The binder covers a surface of bacterial methionine–tRNA ligase where several short strands meet their connecting loops. The surface combines a lysine-rich loop with a nonpolar patch of leucine and methionine side chains. All structures and binding effects described here are calculated, and none has been measured.

Target sequence: MSNDLPKQAETRSAAETLSPSVDSSEIVNAGTPAIQAAAQQADEQIDIELFGRVKLRVGQIESAEKIEKSKKLLKLQVNLGPTYGKRQILAGISQFYQPEELVGRKIVVVANLKPAKLMGEESQGMLLAASNQDLSVLNLVDPGQDLEVGSEVR

Starting binder, an 82-residue miniprotein: HLIEVIGIYYGPQFGIYVAELLVDGEPNYVPLDITPNMKTKEELEKNLEEIYKEMKEYGLEPSEEIKEEIRKIAEEIVKRNQ

Modelled complex:
């Protein structure tokens, strides 16, 4: 008949007992940081399920203002619709857009990003923008004006 | 109040370079106005001086190690633009 598994026996070898037996001065440092792993060198492919965890929404900018003492940041109040609500978003787009031209514009927002504090202000999302390498050109990603605020972006 | 600078990098969530700080164990960010189109050493040195001045206005006095990290980023930018 089918034999059952032998059990056991193995183990984890924990072997490397880092436990220092005796005096720490003899601990061979095995440890070694040795090789700080080389940084990853190329972009890794992802599964569609990973991308699906990023929640993108159409947002509408309700107000924009410059942040005193910053040459680059705008403080935006953005409506993300009924699920995610209204958010403050800080974005380094001041050199490309004046506040008054942003009001009413629809944009694409990462709605489920952890909040972060910058210069004492909280940022509760990230807008998407495209730019070239030396930042001489930057454009907000534009979902169009005929979608409702809070529409999904896929 | 313990403040610890734990990294200097481009912060894609803001679209600018930042210093990441831990203030009493919580992350905070301070912008660094690194100029992305610098091409000469003179532009680099001027930009670094402006960055250090801004950090002092935020109440931060960068250590020599932090200054060196910022300089390395700026040097890479100048090299890339040449």
């Amino acid at each position: 008949m089918s034999n059952d598994l032998p059990k056991q026996a193995e183990t984890r070898s924990a072997a490397e007992t880092l436990s220092p037996s005796v005096d720490s001065s003899e601990i061979v440092n095995a440890g070694t940081p040795a090789i700080q792993a080389a940084a990853q060198q190329a972009d890794e492919q992802i599964d569609i399920e990973l991308f699906g965890r990023v929640k993108l929404r159409v947002g509408q900018i309700e107000s924009a203002e410059k942040i005193e003492k910053s040459k680059k940041l705008l403080k935006l109040q953005v409506n993300l619709g009924p699920t995610y609500g209204k958010r403050q978003i800080l974005a380094g787009i001041s050199q490309f857009y004046q506040p008054e031209e942003l009001v009413g514009r629809k944009i694409v927002v990462v709605a489920n990003l952890k909040p972060a504090k910058l210069m004492g202000e909280e940022s509760q999302g990230m807008l998407l923008a495209a730019s070239n390498q030396d930042l001489s050109v930057l454009n907000l990603v534009d979902p169009g004006q005929d979608l409702e605020v809070g529409s999904e972006v896929r | 109040h313990l403040i610890e600078v734990i990294g200097i990098y481009y912060g894609p969530q803001f679209g600018i370079y930042v210093a990441e700080l831990l203030v009493d164990g919580e992350p905070n960010y301070v912008p660094l106005d690194i100029t992305p189109n610098m091409k000469t050493k003179e532009e680099l040195e001027k930009n670094l001086e402006e960055i250090y001045k801004e950090m002092k206005e935020y109440g931060l006095e960068p250590s020599e190690e932090i200054k060196e990290e910022i300089r390395k980023i700026a040097e890479e930018i100048v090299k890339r633009n040449q």

Each variant carries one substitution in the binder and is compared with the template, the best design up to that point. The starting binder is the first template.

## Phe14 to Leu

Changing Phe14 to Leu is predicted to diminish binding. In the template, this loop residue rests against target Leu118 and Ser123, and its backbone hydrogen-bonds to that of Gly92. Leu only grazes Gly92 and Leu135, and the binder adopts a different placement. The smaller, branched side chain seems a poor replacement for the flat ring.

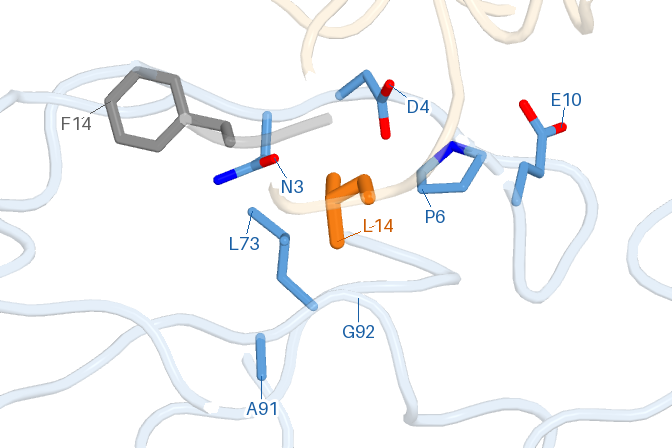
Phe14 to Leu near target Leu73, Ala91 and Gly92, with the old binder overlaid on the new pose, the old side chain in gray, the new one in orange and target residues in blue. Throughout, dashed lines are the polar contacts of just the one model drawn; the discussion ignores those that don't recur across predictions.

## Glu50 to Arg

Glu50 to Arg, in the first helix, is favored by the calculation. Glu only brushes target Lys71, whereas Arg lies against it. The binder moves, bringing its Pro31 and Asp33 onto target Ser70, with a hydrogen bond from Asp33, while its Ile34 loses a backbone hydrogen bond to Lys72. Arg and Lys are both positive, so the gain may come from the long side chain's reach and the reseating of the binder. This variant becomes the template.

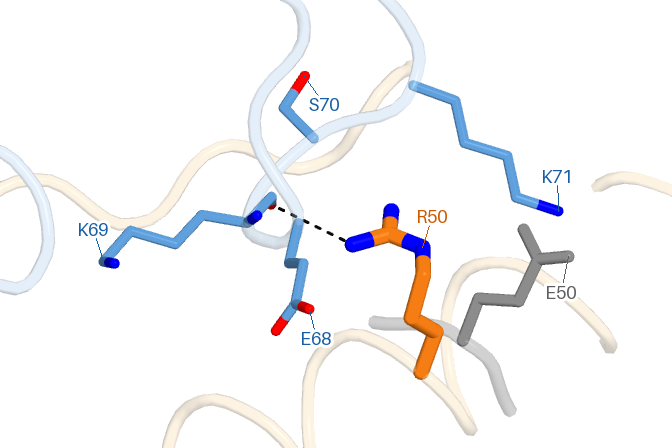
Glu50 to Arg beside target Glu68, Lys69, Ser70 and Lys71, with the old binder overlaid on the new pose.

## Asp33 to Glu

With Asp33 changed to Glu, the binder is less likely to bind, by the model. From its loop, Asp33 hydrogen-bonds to target Ser70 and the backbone of Lys71, and touches Lys72. Glu keeps only the Lys72 contact, and binder Pro31, Thr35 and Met55 also lose contacts. The charge is unchanged, which suggests that one extra methylene carries the carboxylate past its partners.

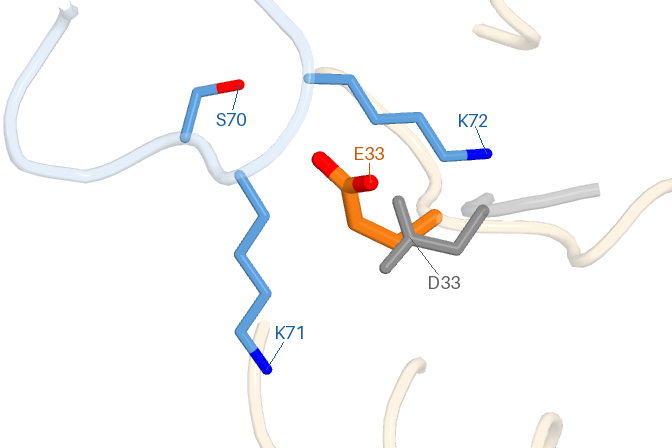
Asp33 to Glu near target Ser70, Lys71 and Lys72, with the old binder overlaid on the new pose.

## Pro36 to His

The calculation disfavors Pro36 to His. Like Pro, His touches target Leu135, and it adds a hydrogen bond to Lys72. Binder Ile34 and Arg80 also regain contacts, but Pro31 and Asp33 no longer rest on Ser70, nor Thr35 on Lys72. Proline's rigidity may help hold this binder loop in a shape worth more than the added bonds.

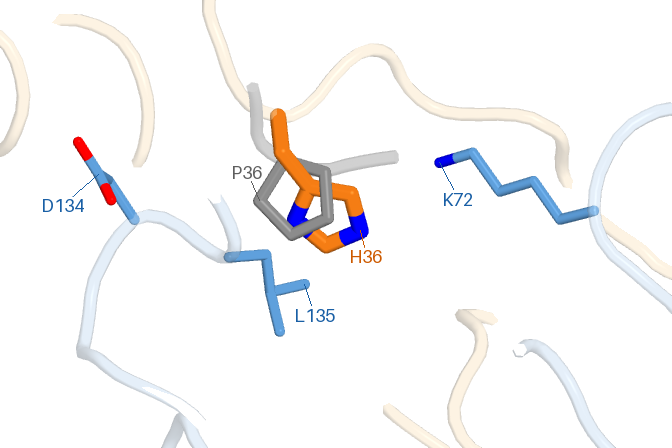
Pro36 to His with target Lys72, Asp134 and Leu135.

## Met55 to Leu

Replacing Met55 with Leu in the first helix lowers predicted binding. Met55 lies against target Met119, whereas Leu makes no consistent contact and the binder docks differently. Both residues are nonpolar, so the longer, more flexible chain of Met is probably what allows it to reach the target.

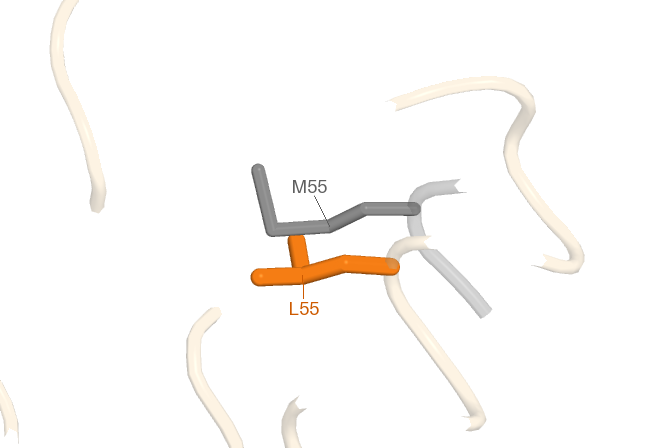
Met55 to Leu, with the old binder overlaid on the new pose and no target residue near enough to draw.

## Phe14 to Ser

Phe14 to Ser is strongly disfavored by the calculation. In the current template the ring sits among target Leu90, Leu118 and Ser123, with the backbone bonded to Gly92. With Ser, the model cannot place the binder reliably. A small polar residue presumably leaves these leucines uncovered, extending the trend seen with Leu.

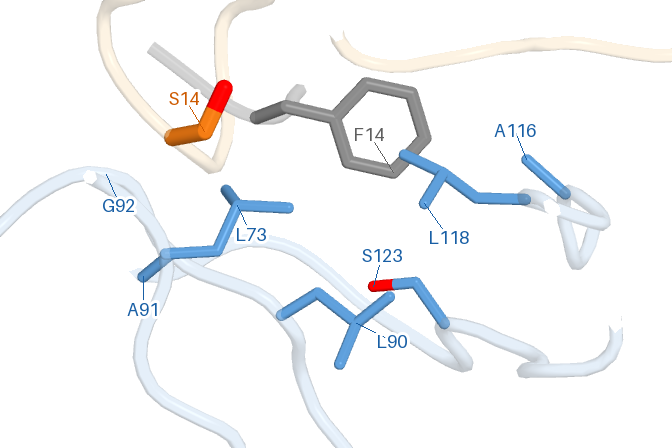
Phe14 to Ser near target Leu90, Gly92, Leu118 and Ser123, with the variant overlaid on the template's pose.

## Ile73 to Tyr

The variant with binder Ile73 changed to Tyr is less likely to bind, by the model. Neither residue at this position in the second helix holds a contact with the target. The binder nevertheless moves, losing the contacts of its Asp33 with Lys72 and its Met55 with Met119. The effect appears indirect, perhaps because the bulkier ring disturbs the binder's own fold.

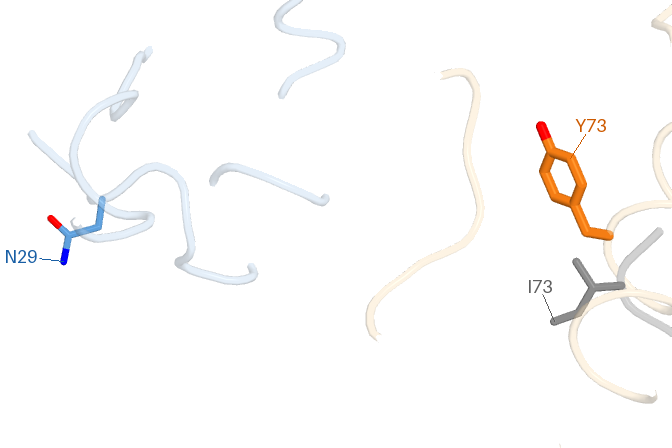
Ile73 to Tyr near target Asn29.

## Phe14 to Tyr

Phe14 to Tyr is predicted to boost binding greatly. Tyr retains the contacts with target Leu90 and Leu118 and the backbone bond to Gly92, and exchanges Ser123 for Leu73. As the binder adjusts, its Val18 meets Leu118, Arg50 hydrogen-bonds to the backbone of Glu68, and Glu54 touches Glu68. Binder Tyr29 gives up Ala116 and a backbone bond to Lys117, and Tyr58 loses a hydrogen bond to Lys69.

No hydrogen bond to the target appears for the new hydroxyl, so the benefit more plausibly comes from how the ring settles among three leucines. This variant, which also carries Arg50, becomes the template.

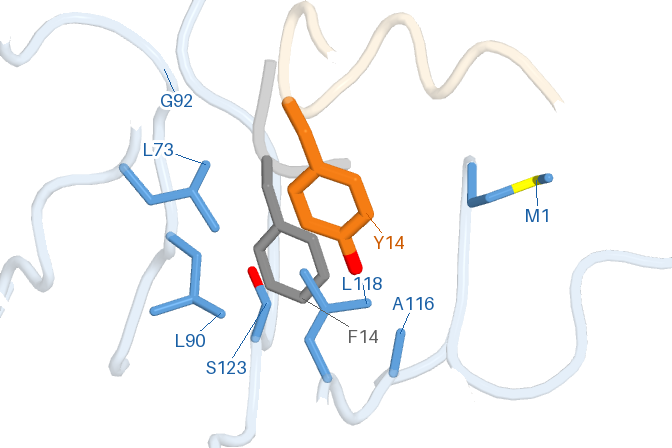
Phe14 to Tyr with target Leu73, Leu90, Gly92, Leu118 and Ser123.

## Leu22 to Phe

Leu22 to Phe leaves predicted binding about the same. This position in the second strand has no lasting target contact with either residue, so the larger side chain appears tolerated but adds nothing. The template keeps Leu22.

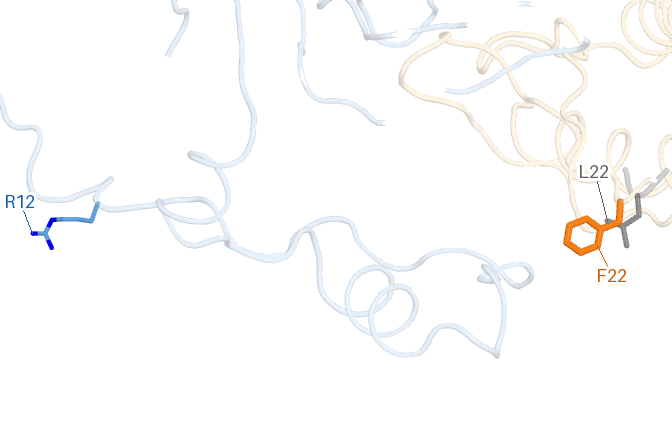
Leu22 to Phe near target Arg12.

## Arg50 to Glu

Returning Arg50 to Glu sharply diminishes predicted binding. Arg50 hydrogen-bonds to the backbone of target Glu68 and lies along Lys71, and without it no dependable placement is found. Glu cannot donate that bond, and it would add negative charge where binder Glu54 already sits close to Glu68. The starting binder does dock with Glu50, so the Tyr14 arrangement may depend more heavily on Arg.

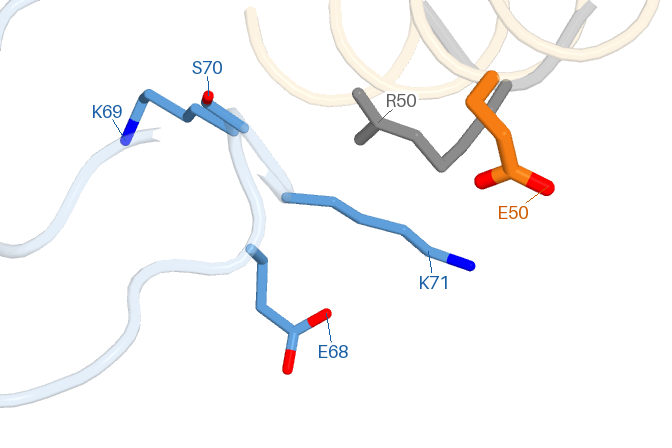
Arg50 to Glu beside target Glu68, Lys69, Ser70 and Lys71, with the variant overlaid on the template's pose.

## Tyr58 to Phe

The calculation has no clear preference when Tyr58, in the first helix, becomes Phe. Both rings cover target Met119 and Gly120, and Phe lacks the hydrogen bond to the Gly120 backbone. The ring therefore seems to matter more than the hydroxyl. Tyr58 stays in the template.

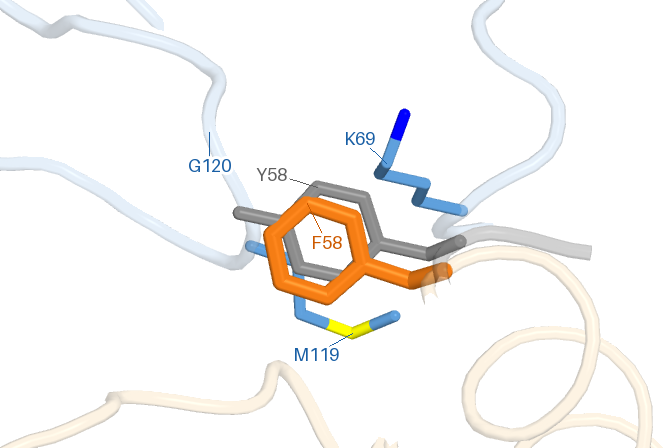
Tyr58 to Phe with target Lys69, Met119 and Gly120.

## Val30 to Asp

Val30 to Asp makes the binder far less likely to bind, by the model. Val30, in the third strand, touches target Met119, and the Asp variant yields no trustworthy complex. A carboxylate is costly to bury against methionine, and Asp also suits strands less well than Val; either could contribute.

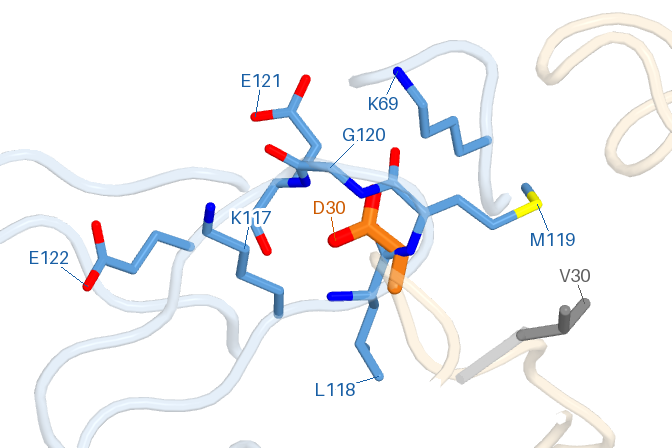
Val30 to Asp near target Lys117, Leu118, Met119 and Gly120, with the variant overlaid on the template's pose.

## Asp33 to Asn

Asp33 to Asn is heavily disfavored by the calculation. Asp33 bonds to target Ser70 and the Lys71 backbone, while with Asn the binder's position becomes uncertain. Asn is nearly the same size, but it is uncharged and replaces an accepting oxygen with a donor group. Together with the Glu result, this suggests that the lysine-rich loop needs both the charge and the short reach of Asp.

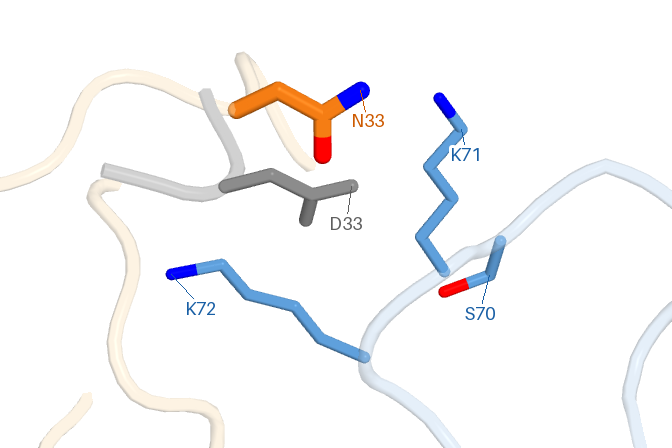
Asp33 to Asn near target Ser70, Lys71 and Lys72, with the variant overlaid on the template's pose.

## Tyr58 to Arg

Changing Tyr58 to Arg is predicted to diminish binding. Arg still touches target Met119, but loses both the contact and the hydrogen bond with Gly120, and it brings a positive charge close to Lys69. Since Phe manages without the hydrogen bond, repulsion and the missing ring are the likelier causes.

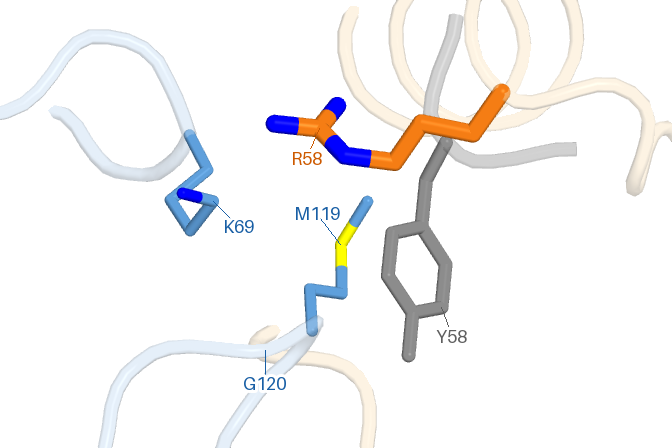
Tyr58 to Arg with target Lys69, Met119 and Gly120.

## Asn37 to Phe

A large drop in predicted binding follows Asn37 to Phe. This loop residue touches target Asp134 and Leu135 and hydrogen-bonds to the Asp134 backbone. Phe keeps both contacts and adds Phe96, but cannot make the bond. The binder also moves, drawing its Val18 off Leu118 and its Glu54 off Glu68. The added nonpolar contact apparently does not make up for the lost polar anchor and the displacement.

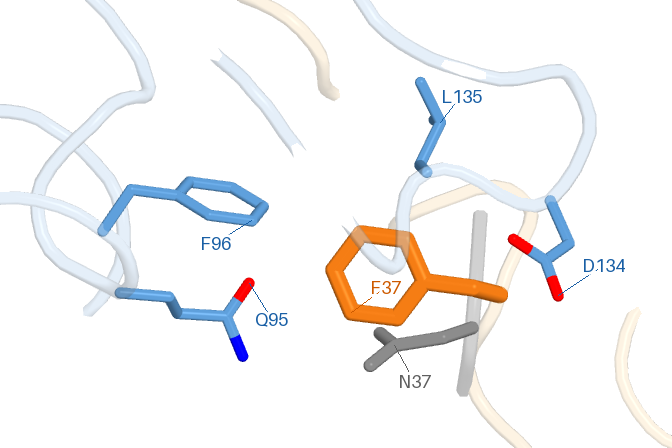
Asn37 to Phe near target Gln95, Phe96, Asp134 and Leu135, with the old binder overlaid on the new pose.

## Tyr9 to Leu

Tyr9 to Leu, in the first strand, is disfavored by the calculation. Tyr rests against target Met1, whereas Leu meets Ala14 instead. Both partners lie near the target's N-terminus, which may be mobile, so this exchange offers only a tentative explanation.

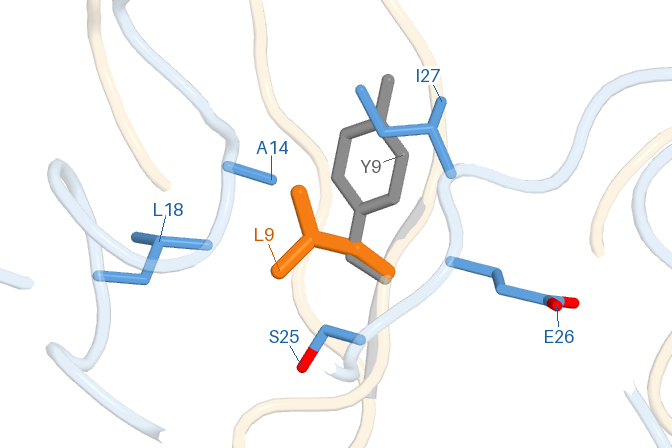
Tyr9 to Leu near target Ala14, Leu18 and Ile27, with the old binder overlaid on the new pose.

## Tyr10 to Phe

With Tyr10 changed to Phe, the binder is about as likely to bind as before, by the model. Tyr10, also in the first strand, only skims target Met1, and Phe has no regular contact. The hydroxyl seems to contribute little here, and the template keeps Tyr10.

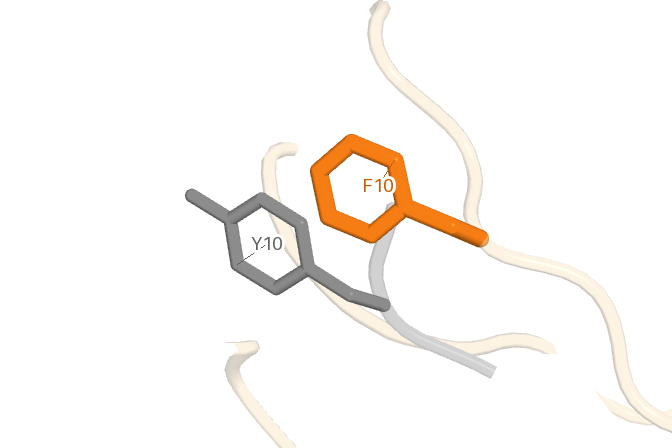
Tyr10 to Phe, with no target residue near enough to draw.

## The resulting design

The best design overall carries two substitutions, Glu50 to Arg and Phe14 to Tyr. It is far more likely to bind than the starting binder, by the model, and its interface is predicted with confidence.

Final sequence: HLIEVIGIYYGPQYGIYVAELLVDGEPNYVPLDITPNMKTKEELEKNLERIYKEMKEYGLEPSEEIKEEIRKIAEEIVKRNQ

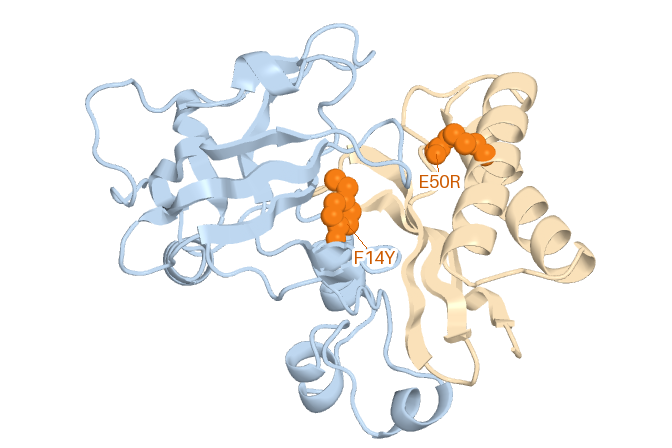
The final complex, with the target in pale blue, the binder in pale orange and the side chains that differ from the start as orange spheres.

## What the predictions favor

On the nonpolar patch, the predictions favor an aromatic ring at binder position 14, with Tyr best among those tried, set among target Leu73, Leu90 and Leu118 and bonded through its backbone to Gly92. Around target Met119 they favor Val at 30, the long side chain of Met at 55, and either Tyr or Phe at 58. Binder Ile16, Val18, Tyr29 and Pro31 complete this part of the interface, although their alternatives are untested.

At the polar edges, the preferences are specific: Asp at binder position 33 for target Ser70 and the Lys71 backbone, Arg at 50 for the Glu68 backbone, and Asn at 37 for the Asp134 backbone. Pro36, Tyr9 and Ile73 of the binder are also best retained, while positions 10 and 22 accept Phe without benefit.

The calculations argue against smaller, nonaromatic residues at 14, negative charge at 30 or 50, positive charge at 58 beside target Lys69, and a bulky nonpolar residue at 37. Even close analogues, such as Glu or Asn at 33 and Leu at 55, are predicted to diminish binding, and a new contact is not favored when it comes at the cost of those that seat the binder.